A nanobody against a phage tail terminator protein

A phenylalanine on a helix, set beside a run of strands, is the most distinctive residue of this site on the phage tail terminator protein of Zoogloea sp. The binder is a nanobody, numbered sequentially along its chain, as is the target. All structures and binding effects here are computed, and none is measured.

Target sequence: MSAAALVARLADPSFRQVGGAAEFGALADSAPPAPCAFVLHLGDDSATKEPFTSGTQLVARMYGVILCVRNVRDAAGAAAAADLVAFRKLLFDRLVGWEPFDGAEPLHFARGRLLKFEAGVQWWQDDFLTSFYSSRPEAWT

Starting nanobody: QVQLVESGGGLVQAGGSLRLSCAASGSLGTITEMGWYRQAPGKQRELVAAINILGVINYADSVKGRFTLSRDNAKNTVYLQMNSLKPEDTAVYYCNVELMYQYWGQGTQVTVSS

The predicted pose of the binder on its target:
């Protein structure tokens, strides 16, 4: 599904890697080069119970962004703790209020949570919602 | 769409064991989290154990060391092995799968007699 626009939107020199589902699925047991982000299409559902007369309906779509950030505690330990906050702020600045494709509602933050903290690496997931009419061909690329 | 099939509940004496299973089927997108919640009469539904997209398992403090969650990805199935059961574990146990939304099973009764 079309997460490529979000991947492009999150491109930034501060990430060693920004990828999609294929790159996330290709991860081996070794951690990816932090800091990195992976965009996943989590699912679609009906935003309304009734389609319109043409058979078009409003669809809600959720994207998840998985951040992997090294939490280094050294002489600059405060900088390491701030890295997750800084990268989450980057996600919000780039995605909230931005239309992922022509005709989509601007993305809204839905939820976020810690996935894993191990060996100095934090894995975090932030989820974002949009909606669109099913007649929008850009939603299906 | 999404169907959840739970099994394994029942009546057991304190100190005994039970194994719950929940198989998910249907239009399964990317599963974010899968696990078990429970609700005793007059109480709020609470997390028991859940496994996330990275394979990390979170347990409620009250069950740590006694309950073990495992997942069979090929079958989209989670298992809850419940050992050293106590009367306070008596509840309806609900399978939960998180995709875009949370999906719930019908619940299975676990009753632990003293």

That phenylalanine is the target's F24. At the start, the binder's CDR2 loop lies against it and the nearby L115, CDR1 meets the strand at H41 and L42, and CDR3 reaches from D45 to R111 and R113. Each candidate adds mutations to the running best, initially the starting nanobody, and replaces it only if predicted to bind better.

Q: Is T30L/L54Q/M100I tolerated without loss of predicted affinity?

A: No, the predicted loss is large, and the start remains the running best. Beforehand, the binder's T30 hydrogen-bonds to the target's H41 backbone, its L54 rests against target F24, L115, K116 and W123, and its M100 lies among target D44, D45, A60, R61 and M62. The candidate cannot be placed reliably. A polar glutamine may suit the greasy surroundings of position 54 poorly, but all three loops change at once.

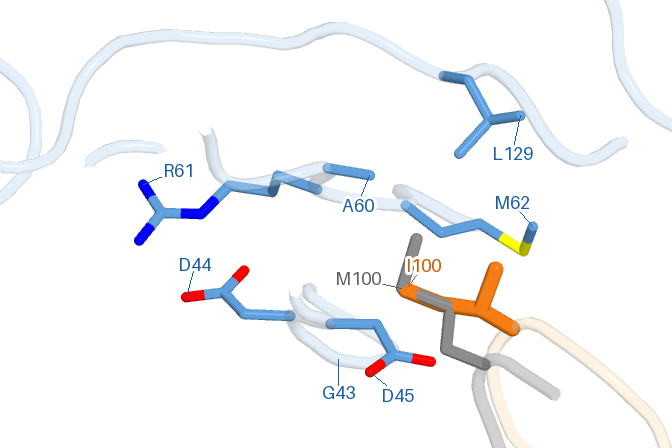
M100I near target D44, D45, A60, R61 and M62, with the old side chain gray, the new one orange and target residues blue. Dashes in these pictures mark polar contacts in a single prediction; a bond that most other predictions lack is treated as absent in the text.

Q: Could you tell me whether G29A/Y103E gains or loses predicted affinity?

A: Neither, and the mutations are set aside. In CDR1, G29 only grazes the target's L42, and alanine grazes L42 and G43. In CDR3, glutamate gives up the tyrosine's faint touch on target D45. Such marginal contacts probably leave little to lose.

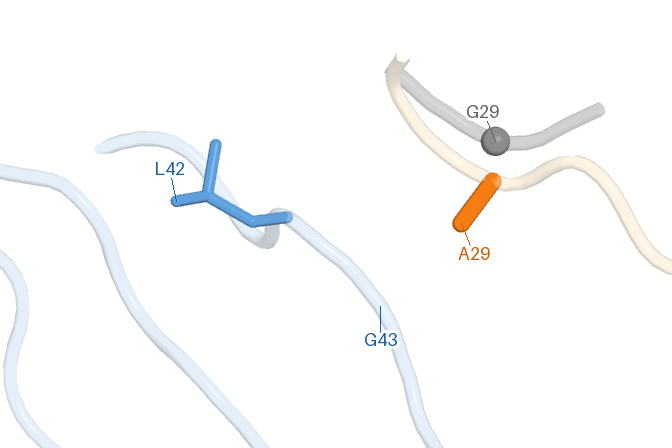
G29A beside target L42 and G43.

Q: Is the nanobody a worse binder in the model after T32R/L99R/Y101H?

A: Yes, it is predicted to bind worse, so the start stays. T32 in CDR1 hardly meets the target, whereas R32 forms a salt bridge with target D127 but crowds target R111 and R113. In CDR3, R99 adds a salt bridge with target D45, while H101 loosens the tyrosine's packing there. Repulsion among the arginines may outweigh the new charge pairs.

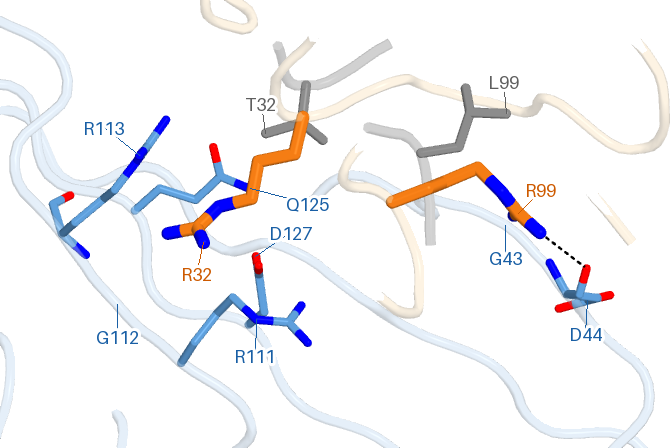
T32R and L99R with target D44, R111, R113 and D127.

Q: What is the predicted verdict on L54Y/Y101G: tighter, looser or the same?

A: Much looser, and neither mutation is kept. No dependable pose emerges, so the new contacts are unknown. Tyrosine may be too bulky or polar for the leucine's place between target F24 and W123, while glycine removes the ring that lay against target D45.

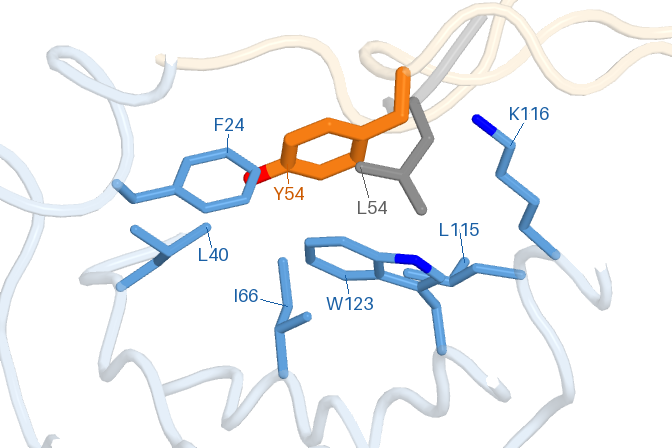
L54Y, with the variant laid onto the earlier design's pose, among target F24, L115, K116 and W123.

Q: Should I expect E98T/Y101G to leave binding intact or change it?

A: Expect it to stay about intact, with no new running best. Threonine loses the CDR3 glutamate's salt bridges to target R111 and R113, and G101 loses the packing on target D45. The binder's E33 now pairs with R113, perhaps compensating. Since Y101G is tolerated here, L54Y becomes the likelier cause of the previous loss.

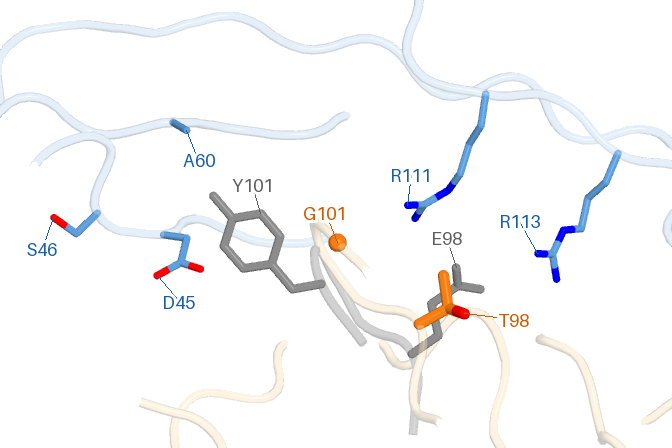
E98T and Y101G near target D45, R111 and R113.

Q: Is E33L tolerated without loss of predicted affinity?

A: Yes, predicted affinity is about unchanged, and the start is retained. Glutamate and leucine alike only brush the target's R113 from CDR1, so the charge appears to contribute little in this setting.

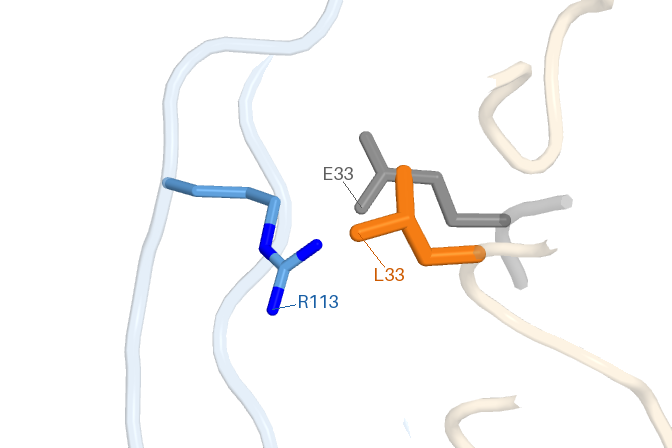
E33L beside target R113.

Q: Would you tell me whether T30I gains or loses affinity in the prediction?

A: It gains predicted affinity and becomes the running best. Threonine packs on the target's L42 and hydrogen-bonds to its H41 backbone. Isoleucine keeps the packing and instead pairs backbone to backbone with L42. Elsewhere, the binder's M100 reaches target L129, and its I53 leaves target F24. Isoleucine favors extended backbones, which may help CDR1 line up with the strand.

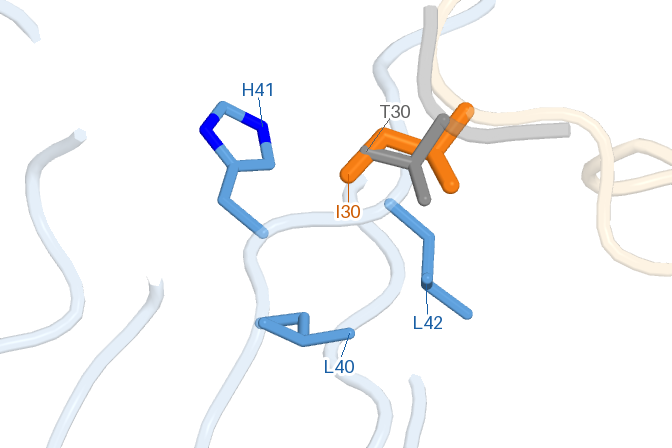
T30I against target L40, H41 and L42.

Q: After I30Y/M100F, is this a worse predicted binder than the running best?

A: Yes, far worse, and the T30I design stands. Y30 keeps the backbone bond to target L42, but its ring packs on target A21, F24 and L40 instead. F100 touches the same target residues as methionine. The contacts do not explain so large a drop, although two added rings could strain the fit.

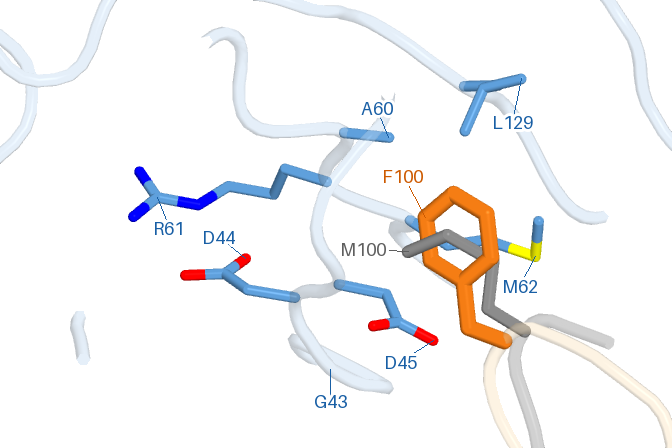
M100F among target D44, D45, A60, R61, M62 and L129.

Q: Is T32L/V56I/Y101S predicted to bind tighter, looser or the same?

A: Looser, so it is dropped. L32 packs on target L42, which threonine only skims, and I56 in CDR2 rests on target K116 as valine does. S101 largely lets go of target D45, and the binder's M100 loses target R61 and L129. Leucine cannot hydrogen-bond through its side chain to the target's nearby R113 and Q125, which may be part of the cost.

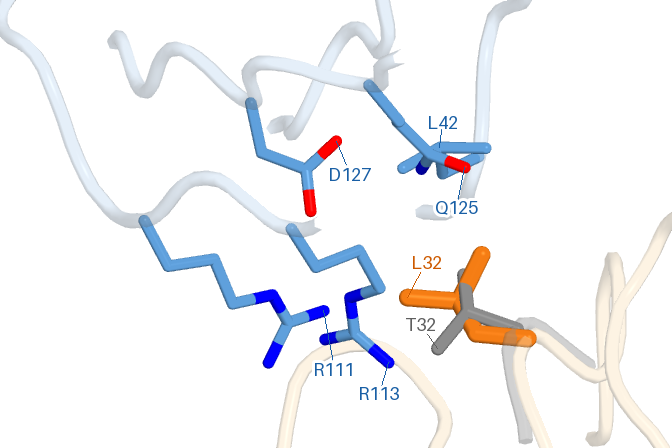
T32L near target L42, R111, R113 and Q125.

Q: Should I expect L28N/M100F to leave binding as it is or change it?

A: Expect a change for the worse, leaving the T30I design in place. L28 in CDR1 has no lasting contact, and asparagine only brushes target G43 and D44. F100 adds packing on G43 but loses the backbone hydrogen bond to target R111, and the binder's Y103 loses its bond to target D45. CDR3 may sit less well, though either mutation could be responsible.

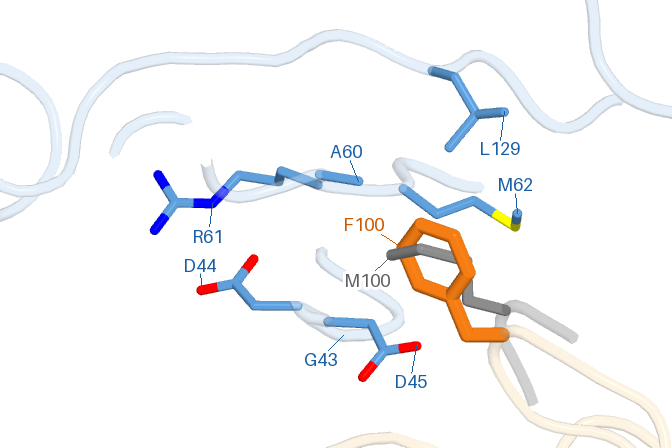
M100F with target G43, D44, D45 and M62.

Q: Is T32N/E98W/Y101R tolerated without loss of predicted affinity?

A: Yes, predicted affinity even improves, and all three mutations join T30I in the running best. N32 turns a glancing contact into hydrogen bonds with target R113 and Q125. W98 gives up the glutamate's salt bridges but still packs on target R111, while R101 makes no steady contact. A small neutral amide plausibly suits this polar patch, and an indole can lie flat against arginine, but no mutation is isolated.

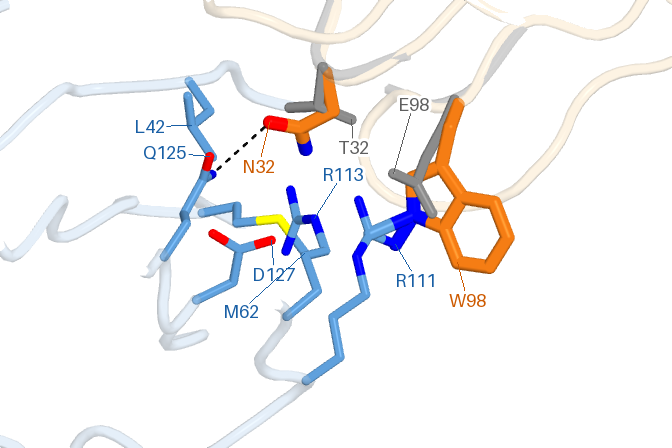
T32N and E98W with target R111, R113 and Q125.

Q: Can you tell me whether L54I/M100Y gains or loses predicted affinity against the running best?

A: It loses predicted affinity and is discarded. I54 keeps the leucine's neighbors on the target. Y100, however, packs only on target D45, giving up D44, A60, R61, M62 and L129. Its hydroxyl may be hard to bury in that hollow, though the altered branching at position 54 could also matter.

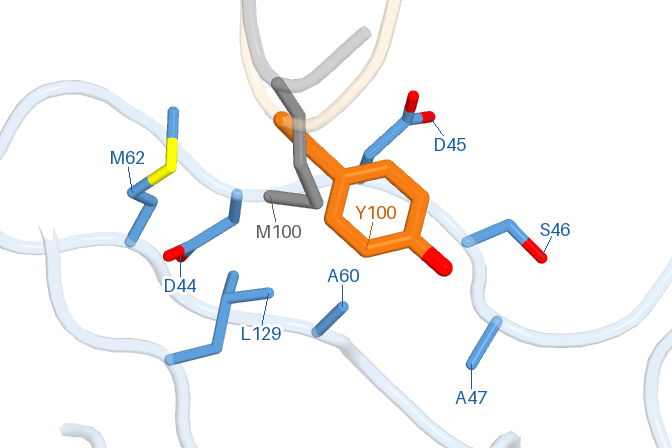
M100Y near target D44, D45, A60 and M62.

Q: Does L54F/L99E make this a worse binder in the model?

A: Yes, it is predicted to bind far worse, and the running best holds. F54 meets the same target residues as leucine, but the binder's neighboring I53 loses target L115, hinting that the ring displaces CDR2. E99 trades a light touch on target M62 for one on L42 and finds no charge partner. A new salt bridge between binder R101 and target D45 does not rescue the candidate.

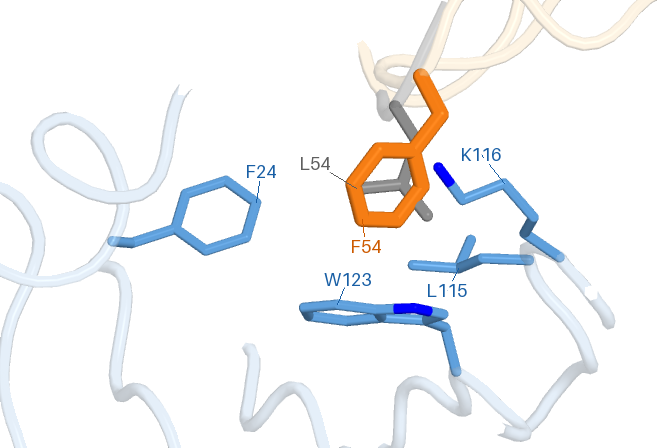
L54F among target F24, L115, K116 and W123.

Q: What is the modelled verdict on L28Y/L54F/M100S: tighter, looser or the same?

A: Much looser, so nothing carries forward. Y28 loses a faint touch on target L42, and F54 again keeps the leucine's neighbors. S100 hydrogen-bonds to target D45 and packs on G43 but vacates the hollow around target M62. The binder's I30 also loses its hold on L42. Lost burial at position 100 is a plausible cost, and both L54F candidates fare badly.

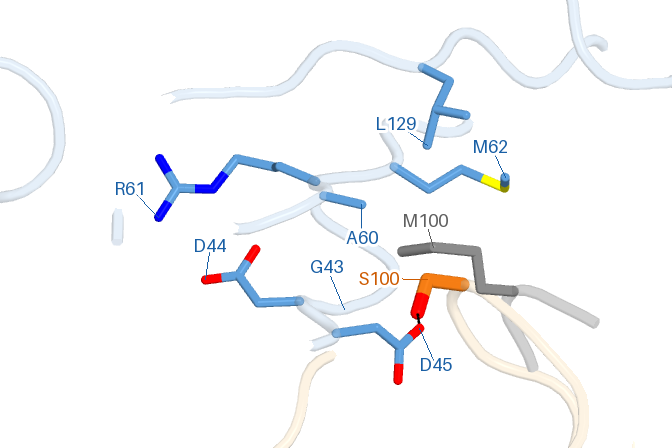
M100S near target G43, D45, A60 and M62.

Q: Should I expect I53T/M100F to preserve binding or change it?

A: Expect a change for the better, and both mutations enter the running best. I53 packs on target L115, whereas threonine packs on target F24 and I66 and hydrogen-bonds to Q125, which suits its part greasy, part polar character. F100 keeps the methionine's packing except on target L129. CDR1 shifts: binder S27 and G29 pair with the backbones of target D44 and L42, while I30 lets go. M100F appears earlier in losing candidates, so its effect may depend on its companions.

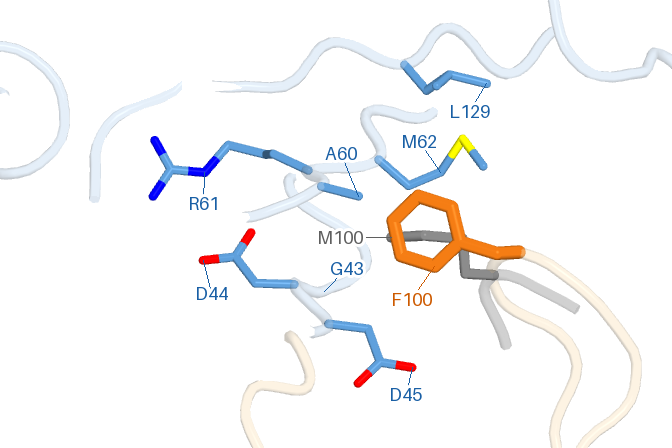
M100F against target D44, D45, A60, R61 and M62.

Q: Is I31F/N52I/Y103R tolerated without loss of predicted affinity?

A: No, predicted affinity falls sharply, and the running best is unchanged. Beforehand, the binder's I31 packs on target F24, its N52 hydrogen-bonds to the target's L115 backbone, and its Y103 both packs on and hydrogen-bonds to target D45. The candidate has no trustworthy pose. Isoleucine cannot supply the asparagine's side-chain bond and F31 may crowd F24, but the blame cannot be divided.

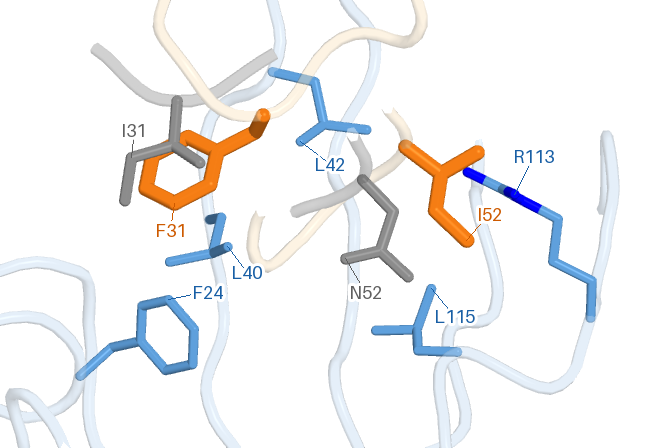
I31F and N52I near target F24, L42 and L115.

The overall best design carries T30I/T32N/I53T/E98W/M100F/Y101R. It is predicted to bind far better than the start, with a confidently modelled interface.

Final nanobody: QVQLVESGGGLVQAGGSLRLSCAASGSLGIINEMGWYRQAPGKQRELVAAINTLGVINYADSVKGRFTLSRDNAKNTVYLQMNSLKPEDTAVYYCNVWLFRQYWGQGTQVTVSS

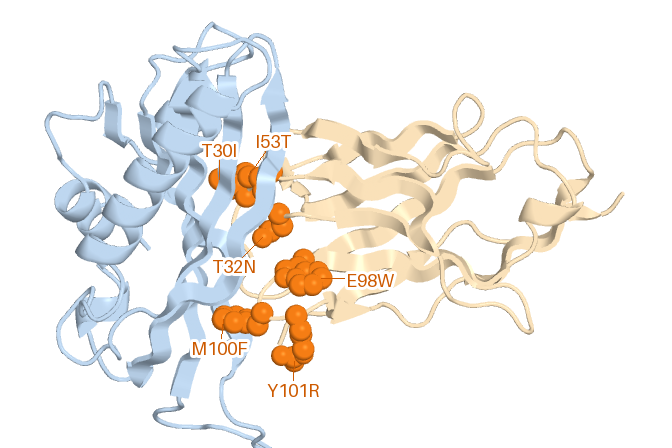
The whole final complex, with the target pale blue, the binder pale orange and side chains that differ from the start as orange spheres.

The predictions favor a binder that covers the target's greasy patch at F24, I66, L115 and W123 with compact side chains: I31, T53 and L54, with N52 bonding to the target's L115 backbone. Every candidate replacing L54 fares worse, though each has other mutations too.

Along the target's L42 to D44 strand, they favor backbone pairing by CDR1. Isoleucine at binder position 30 is the only gain shown in isolation, although S27 and G29 make the pairing in the final design. At position 32 they favor a small, neutral hydrogen-bonding residue, and the final N32 bonds to the target's L42 backbone.

In CDR3, they favor methionine or, in the right company, phenylalanine at position 100, filling the hollow by target A60 and M62. The final design also lays W98 on target R111, pairs E33 with target R111 and R113, and meets target D45 with R101 and Y103. The predictions argue against rings or glutamine at binder position 54, serine or tyrosine at 100, arginine or leucine at 32, and counting on an added salt bridge to make up for a poorer fit.